Nanobody side chains against a Rhodococcus beta-sandwich protein

The surface this nanobody covers is a patch of beta strands and neighbouring loops, where aromatic and aliphatic side chains lie among threonines and a few charged groups. It belongs to an LtfC/p132/Gp6 beta-sandwich domain-containing protein from Rhodococcus, and the sequence here may be just one domain.

Target: MSTNQIGLTPTECKLVLATGGDFQWTFRYDGGNYPAGSSLYFIVGEDQWDFTISGDTATIKIESAVADLVPTQTRFRLIFKETTTPTTETVIAYGTVTRVGR

Starting nanobody (VHH): QVKLQESGGGLVQPGGSLRLSCASSVPSSSIVRWGWYRQAPGKQRELVAGITRSGSTNYADSVKGRFTISRDDAKNTVFLQMNSLTTEDTAVYYCNALVLRNNRLRDYWGQGTQVTVSS

Predicted complex (target, then binder):
């Protein structure tokens, strides 16, 4: 049931959230720094969760008090935005939240 | 490593057309966005056209309506159709691919192909 039949699709995956734990993730850029002015963020349901970019490393930390509010099966997208002229926004991953733990 | 090979550059008269191609050594499924950039002597490299994995396109204002970016995923190839060329389009054109692998992003660049628009 995972055939992608509507256009080209980004990587489909699960966003795993552990109940009671902070969500932390690191996303690297190889071959140099992230482009100046770029941003990386999740859209989780209706909320935006921003990475902090420093050099070649994008990090995110979402406190458990916020992350625990996200129900399992909530839809998400991971978006990389570049400040080209015009700007380029790429959905690099998408899927649903999978909640684990207590 | 990812390798990008451009082809299709050359000399063309104003008003003419060229089609650039760029083939990737990795499957298109690894490429989240293709881009064509160009650099004229003494100028900074600029985006000409981009196409995302979902099929969304963007174009520099200077080429809208004249250039079309497209892709053939079965051949791991992106194209740039360039119509109504002017001398202002003379530049080295570079293929670019943004690759996602192992939770890492990386830009890859081709070596460039010269496009010269001259009478």
């Amino acid at each position: 049931m995972s055939t992608n039949q509507i256009g080209l699709t980004p990587t489909e995956c699960k966003l795993v959230l552990a109940t009671g734990g902070d969500f932390q993730w690191t996303f690297r850029y190889d071959g140099g720094n992230y482009p100046a002015g770029s941003s990386l963020y999740f859209i989780v349901g209706e909320d935006q969760w921003d990475f902090t970019i420093s050099g070649d490393t994008a990090t995110i930390k979402i406190e458990s008090a916020v992350a625990d509010l996200v129900p399992t099966q909530t839809r998400f997208r991971l978006i990389f935005k570049e400040t080209t002229t015009p700007t380029t926004e790429t959905v690099i991953a998408y899927g649903t939240v999978t909640r684990v733990g207590r | 490593q990812v390798k990008l090979q451009e082809s299709g550059g050359g000399l063309v008269q104003p008003g003419g057309s060229l089609r650039l191609s760029c083939a990737s050594s990795v499957p298109s499924s690894s490429i989240v966005r293709w881009g064509w950039y160009r650099q004229a002597p003494g100028k900074q490299r600029e985006l000409v056209a981009g196409i995302t994995r979902s099929g969304s396109t963007n174009y520099a204002d200077s080429v809208k309506g004249r250039f079309t970016i497209s892709r053939d995923d079965a051949k791991n190839t992106v194209f740039l159709q360039m119509n109504s060329l002017t001398t202002e389009d003379t530049a080295v054109y570079y293929c670019n691919a943004l690759v996602l692998r192992n939770n890492r992003l990386r830009d890859y660049w081709g070596q460039g192909t010269q496009v010269t628009v001259s009478s």

All structures and effects on binding below are computational predictions, not measurements. Residues are numbered sequentially along each chain, not by an antibody scheme. Each design makes one swap in the working design, meaning the best so far, and is compared with it.

Design 1. Aspartate 107 to glutamate changes a CDR3 residue that hydrogen bonds to target Tyr29 and sits near the like charge of target Glu82. The swap is expected to help, and this becomes the working design. Glu107 has the same partners, while binder Arg53 loses contact with target Pro10 and binder Leu98 with Tyr29. The longer side chain may reach its hydrogen bond more comfortably, but the contacts alone do not explain the gain.

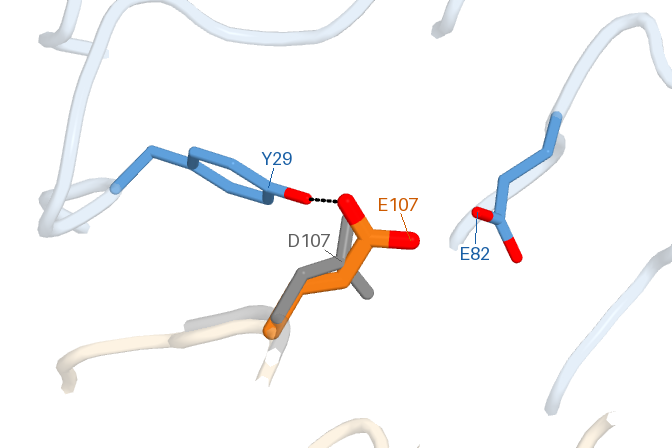
Aspartate 107 to glutamate beside target Tyr29 and Glu82, with the old side chain gray, the new one orange and target residues blue. The close-ups each come from a single predicted structure, whose polar contacts are dashed; a bond that most other predictions lack is treated as absent in the text.

Design 2. Serine 54 to asparagine alters a CDR2 position with no consistent target contact. The result is predicted to be neutral, so Ser54 stays. Asn54 finds no steady partner either, although neighbouring Arg53 regains target Pro10.

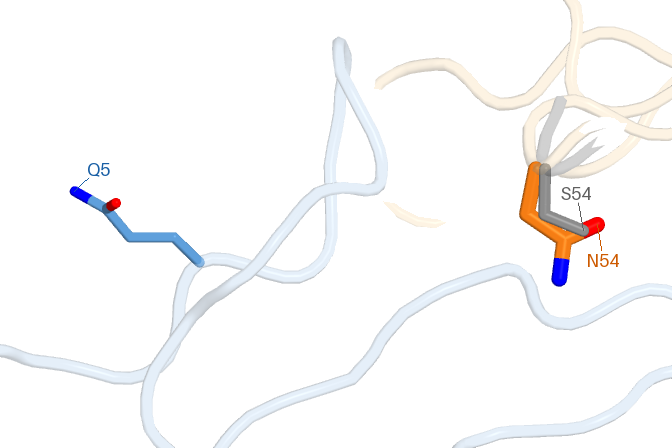
Serine 54 to asparagine, shown with target Gln5.

Design 3. Arginine 33 to tyrosine replaces a CDR1 side chain that forms a salt bridge with target Glu82 and rests against target Thr90. The modelled interface deteriorates sharply, and the swap is dropped. No reliable binding arrangement emerges, so there are no new contacts to read. Tyrosine cannot supply a positive charge, which suggests the pairing with Glu82 matters.

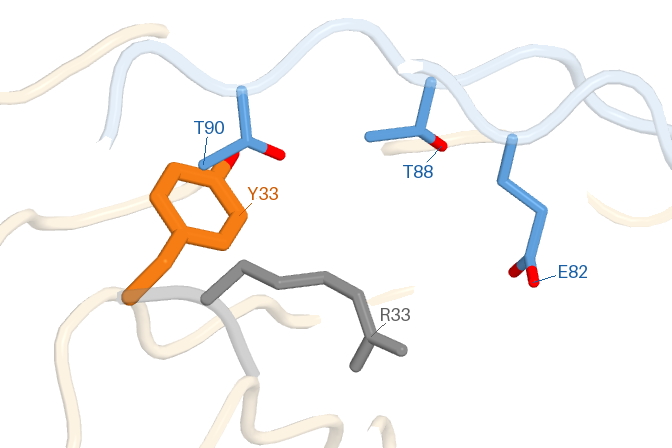
Arginine 33 to tyrosine, with target Glu82, Thr88 and Thr90.

Design 4. Arginine 53 to threonine shortens a CDR2 residue lying against target Thr9 and Thr11. Predicted binding is essentially unchanged, and the working design keeps arginine. Thr53 only grazes target Val91, so the long side chain's contacts at this edge appear dispensable.

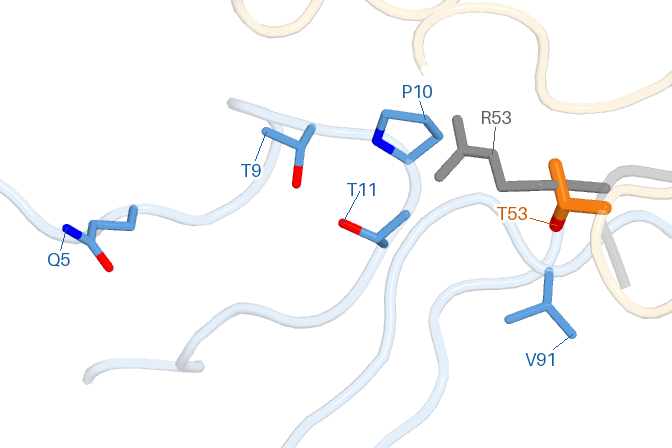
Arginine 53 to threonine, with target Gln5, Thr9, Pro10, Thr11 and Val91.

Design 5. Leucine 105 to phenylalanine concerns a CDR3 residue that nestles against target Tyr29, Phe80 and Ile92, its backbone hydrogen bonded to that of target Arg28 and Asp30. This is a predicted gain, and Phe105 joins Glu107 in the working design. The ring keeps Tyr29, Ile92 and the backbone bonds, and trades Phe80 for target Phe27 and Tyr34. Elsewhere, binder Asn58 meets target Pro86, binder Leu98 recovers Tyr29, and binder Asn103 hydrogen bonds to target Trp25. A broad, flat ring probably fills this aromatic hollow better than leucine does.

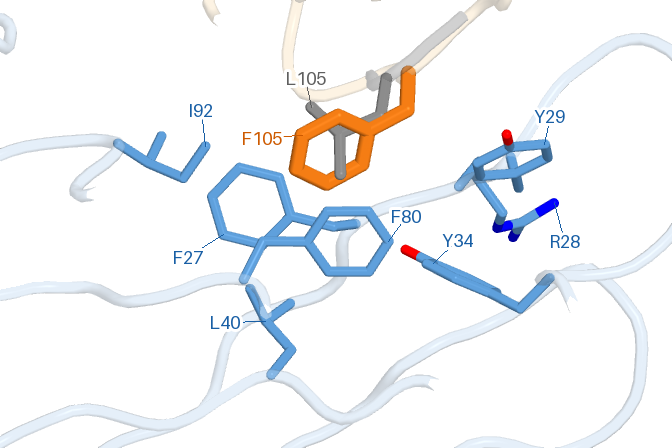
Leucine 105 to phenylalanine among target Phe27, Arg28, Tyr29, Tyr34, Leu40, Phe80 and Ile92.

Design 6. Arginine 33 to isoleucine puts a branched hydrocarbon in place of the residue paired with target Glu82. A large predicted loss follows, and Arg33 stays. Ile33 lies against target Thr88 and Thr90, but the salt bridge is gone, and binder Glu107 loses its hydrogen bond to Tyr29 and moves away from Glu82. Both uncharged replacements fare badly, so the charge is the likely requirement. Arg33 may also make it easier for the two glutamates to sit close together.

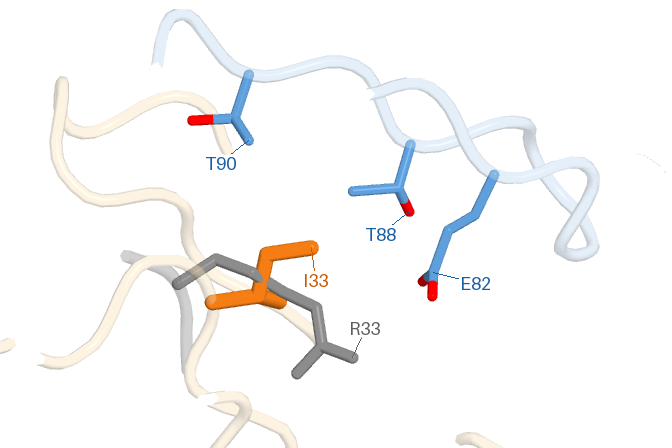
Arginine 33 to isoleucine, with target Glu82, Thr88 and Thr90.

Design 7. Arginine 106 to valine changes a CDR3 residue that leans on target Asp30 without a salt bridge. The swap is predicted to be neutral and is not kept. Val106 touches Asp30 too, and binder Phe105 picks up target Phe80. The positive charge here seems optional, at least while binder Arg104 pairs with Asp30.

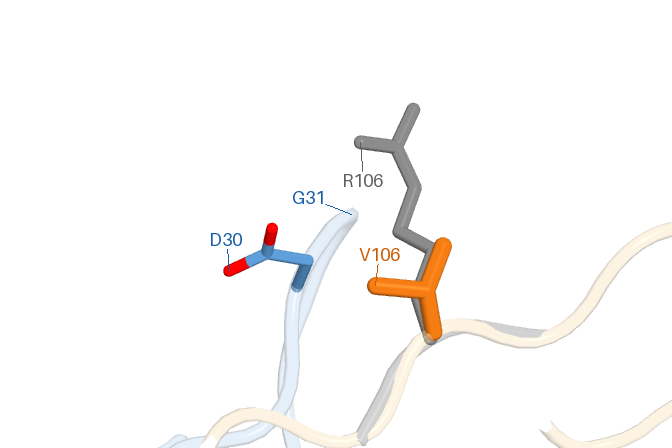
Arginine 106 to valine, next to target Asp30 and Gly31.

Design 8. Arginine 104 to glutamate reverses the charge of a CDR3 residue that lies against target Arg28 and Asp30, close to the like charge of the first and salt bridged to the second. This is expected to hurt badly, and it is discarded. The nanobody gets no trustworthy placement on the target. Glutamate could in principle pair with Arg28, but repulsion from Asp30 plausibly outweighs that.

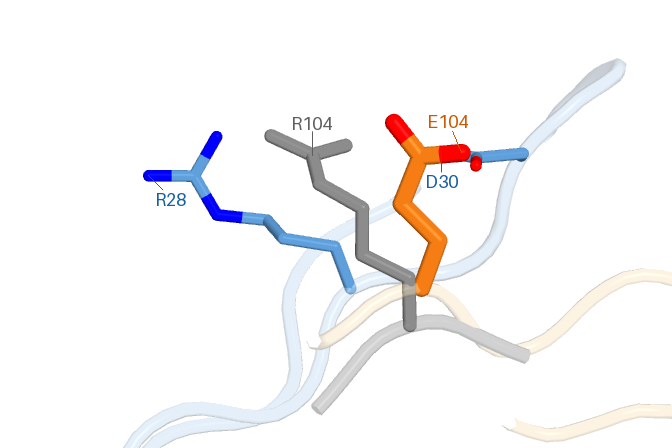
Arginine 104 to glutamate near target Arg28 and Asp30, with the variant overlaid on the earlier design's pose.

Design 9. Serine 28 to isoleucine adds bulk at a CDR1 position with no lasting target contact. The modelled interface is about as good as before, so serine remains. Ile28 also lacks a regular partner, and binder Asn58 slips off target Pro86. A hydrophobic group presumably earns nothing without a surface to bury against.

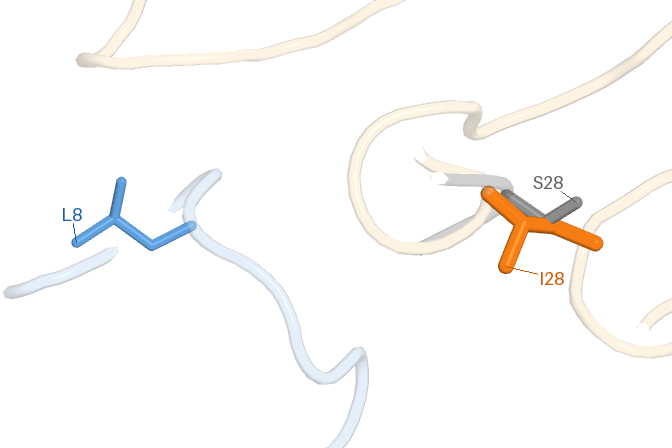
Serine 28 to isoleucine, shown with target Leu8.

Design 10. Arginine 104 to threonine puts a small, uncharged side chain where arginine contacts target Arg28 and forms a salt bridge with Asp30. The predicted effect is neutral, and the working design is unchanged. Thr104 still touches both residues, and binder Arg106 takes over the salt bridge. So position 104 need not be positive, perhaps because its neighbour can stand in, and the trouble with glutamate more likely comes from adding a negative charge.

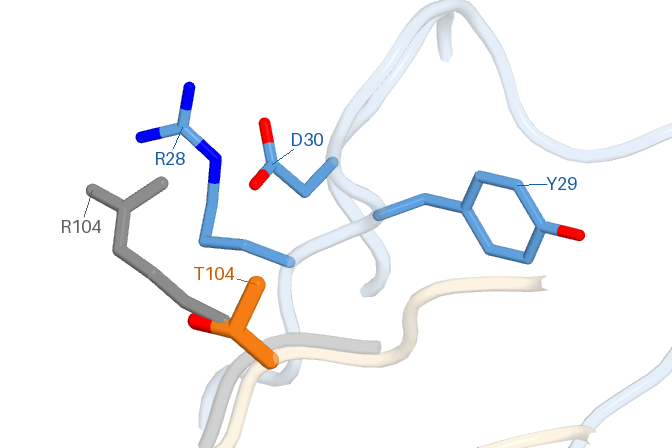
Arginine 104 to threonine, with target Arg28, Tyr29 and Asp30.

Design 11. Leucine 98 to phenylalanine enlarges a CDR3 residue seated against target Tyr29 and Phe80. The swap is predicted to be strongly deleterious and is dropped. Phe98 contacts target Phe80, Thr90 and Ile92, and the nanobody shifts. Binder Leu100, Phe105 and Arg106 gain contacts with target Ile92, Phe80 and Tyr29 respectively, but binder Val32 leaves Thr90 and Ile92, and the salt bridge from Arg33 to Glu82 breaks. The ring seems too large for this spot, prying CDR1 out of place.

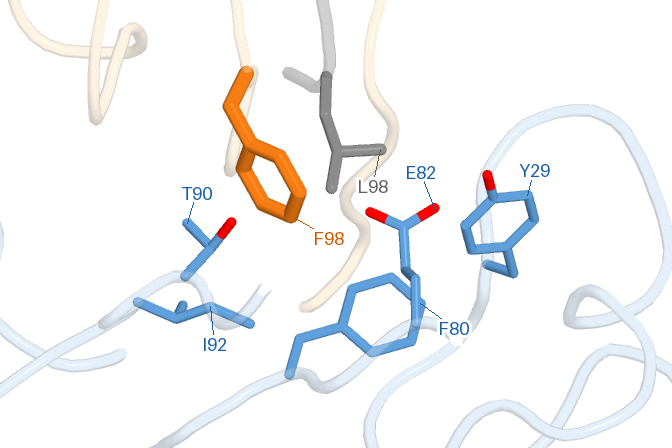
Leucine 98 to phenylalanine, with target Tyr29, Phe80, Glu82, Thr90 and Ile92.

Design 12. Leucine 98 to arginine brings a long, charged side chain to that same seat on target Tyr29 and Phe80. The predicted loss is large, and Leu98 stays. The model cannot settle on a convincing complex. Burying a charge among aromatic rings is usually costly, and together with the phenylalanine result this points to a site that suits a compact hydrophobic residue.

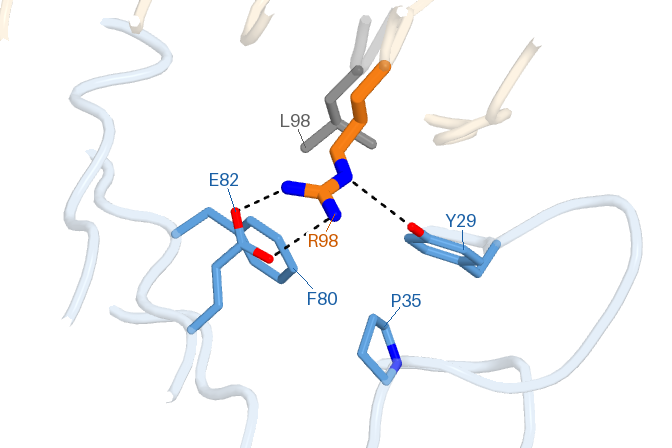
Leucine 98 to arginine, with target Tyr29, Pro35, Phe80 and Glu82.

Design 13. Serine 29 to glycine removes a CDR1 side chain that has no steady hold on the target. It is expected neither to help nor to hurt, and is not carried forward. Gly29 just brushes target Gly7. Like position 28, this part of the loop appears peripheral.

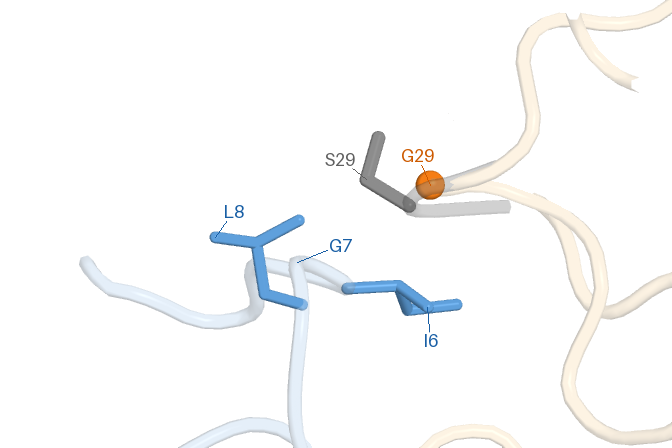
Serine 29 to glycine, near target Ile6, Gly7 and Leu8.

Design 14. Leucine 100 to isoleucine moves the branch point of a CDR3 side chain resting on target Phe27. The modelled interface deteriorates, so leucine is kept. Ile100 retains Phe27 and adds target Gly7 and Ile92, and binder Phe105 gains Phe80, while binder Thr52 loses target Thr90. The longer contact list does not explain the loss. Branching next to the backbone may suit the loop's shape less well.

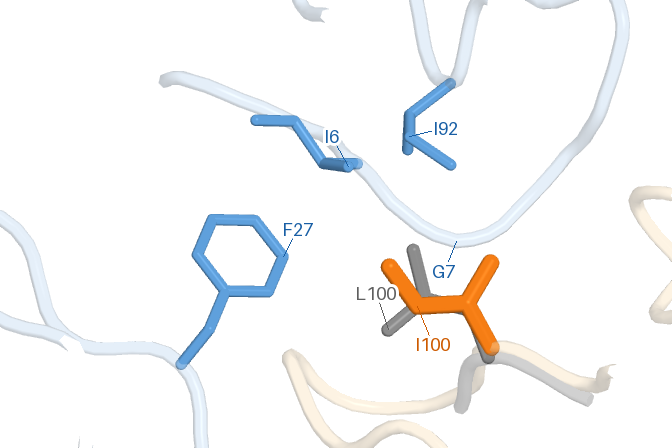
Leucine 100 to isoleucine, with target Ile6, Gly7, Phe27 and Ile92.

Design 15. Phenylalanine 105 to methionine puts a flexible chain in place of the ring that contacts target Phe27, Tyr29, Tyr34 and Ile92. This is expected to hurt considerably, and Phe105 stays. Met105 keeps those partners and the backbone bonds, and even adds Phe80, though binder Thr52 loses Thr90 and binder Asn103 loses its hydrogen bond to Trp25. Since phenylalanine also outdoes leucine, the hollow probably rewards a rigid aromatic shape beyond simple greasiness.

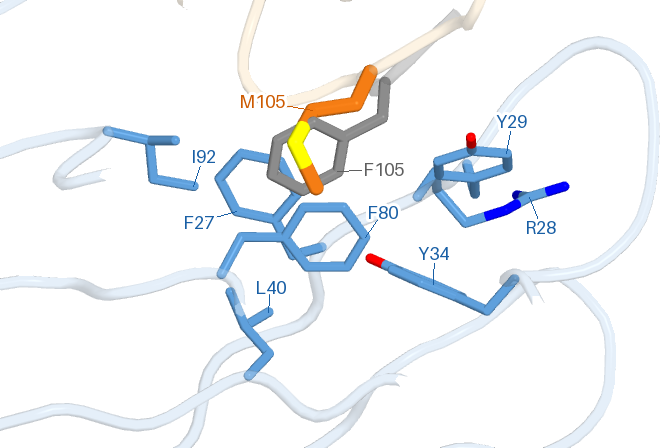
Phenylalanine 105 to methionine among target Phe27, Arg28, Tyr29, Tyr34, Leu40, Phe80 and Ile92.

Design 16. Serine 54 to arginine lengthens a CDR2 side chain that makes no regular contact with the target. The prediction shows no real change, and serine is retained. Arg54 reaches target Tyr94, but a flexible contact at the rim probably adds little. Serine, asparagine and arginine all seem acceptable here.

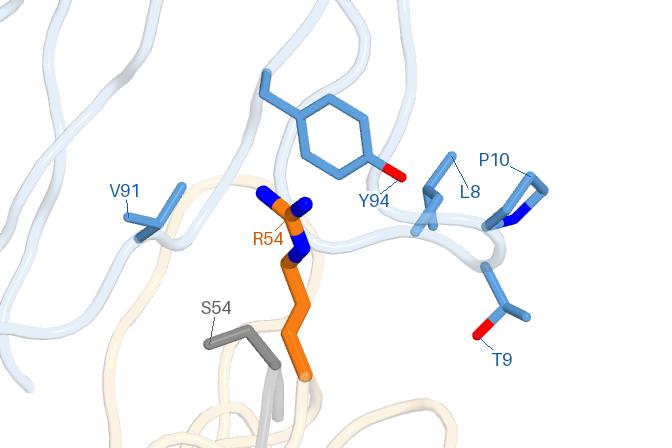
Arginine replacing serine 54, with target Leu8, Thr9, Pro10, Val91 and Tyr94.

Design 17. Asparagine 103 to tyrosine changes a CDR3 residue that lies against target Trp25 and Phe27, hydrogen bonds to Trp25, and pairs its backbone with that of target Arg28. The swap is predicted to be neutral, so Asn103 remains. Tyr103 gives up the Trp25 hydrogen bond but keeps the packing and the backbone bond, and binder Phe105 gains Phe80. Either that hydrogen bond is minor or the ring makes up for it.

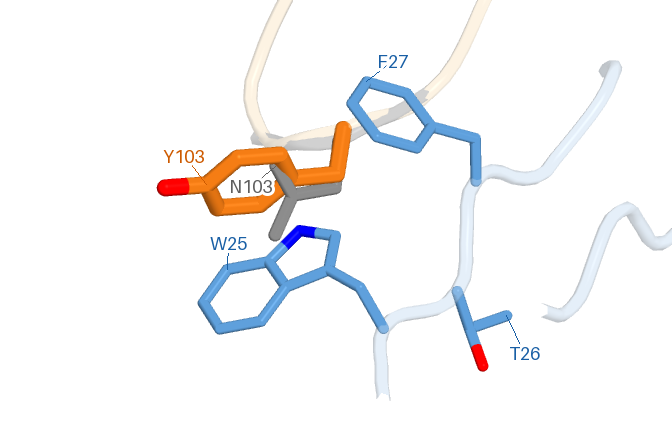
Asparagine 103 to tyrosine, with target Trp25, Thr26 and Phe27.

Design 18. Asparagine 103 to glycine strips away the side chain that covers target Trp25 and Phe27. The modelled interface deteriorates severely, and the swap is dropped. No dependable docked structure results. As tyrosine is tolerated, the likely problem is the missing packing, or extra flexibility in a loop whose backbone pairs with the target.

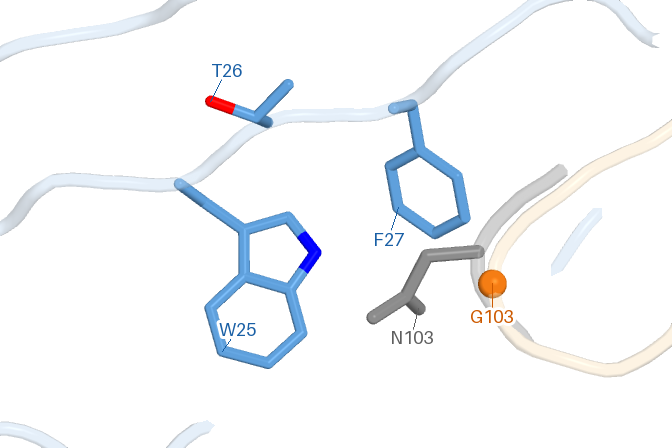
Asparagine 103 to glycine, with target Trp25, Thr26 and Phe27.

Design 19. Glutamate 107 to leucine removes the carboxylate that hydrogen bonds to target Tyr29 near target Glu82. The outcome is a large predicted loss, and Glu107 stays. The variant has no confidently placed complex to inspect. Both aspartate and glutamate bond to Tyr29 and leucine's side chain cannot, so that bond seems worth more than relief from the nearby like charge.

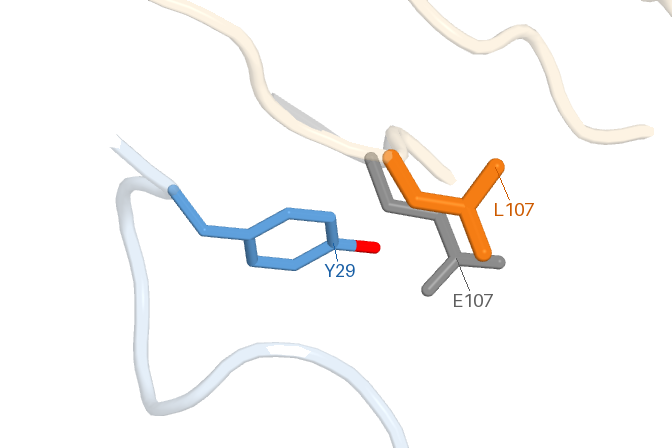
Glutamate 107 to leucine beside target Tyr29, with the variant overlaid on the earlier design's pose.

The best overall is design 5, which carries aspartate 107 to glutamate and leucine 105 to phenylalanine. It is predicted to be a large improvement on the starting nanobody, although confidence in its modelled interface is only moderate.

Final nanobody: QVKLQESGGGLVQPGGSLRLSCASSVPSSSIVRWGWYRQAPGKQRELVAGITRSGSTNYADSVKGRFTISRDDAKNTVFLQMNSLTTEDTAVYYCNALVLRNNRFREYWGQGTQVTVSS

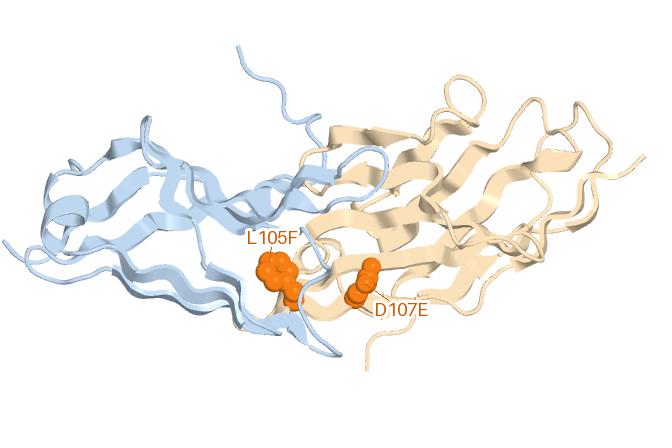
The whole final complex, with the target pale blue, the binder pale orange and the side chains that differ from the start as orange spheres.

For this target, the predictions favor a CDR3 whose backbone pairs with target Arg28 and Asp30 while its side chains fit the aromatic patch alongside. That means phenylalanine at binder position 105, among target Phe27, Tyr29, Tyr34 and Ile92, and leucines at 98 and 100. Position 103 needs a side chain to cover target Trp25 and Phe27, and asparagine or tyrosine serves. The favored polar anchors are binder Arg33 paired with target Glu82, and an acid at 107, preferably glutamate, bonded to target Tyr29.

The predictions argue against uncharged replacements at 33, a bulky or charged residue at 98, isoleucine at 100, glycine at 103, an acid at 104, methionine at 105 and leucine at 107. Binder positions 28, 29, 53, 54 and 106 tolerate the swaps tried, as 104 does threonine, though the arginines at 104 and 106 are only replaced one at a time. Extra contacts alone are a poor guide here, and shape and charge at the centre of the patch appear to count most.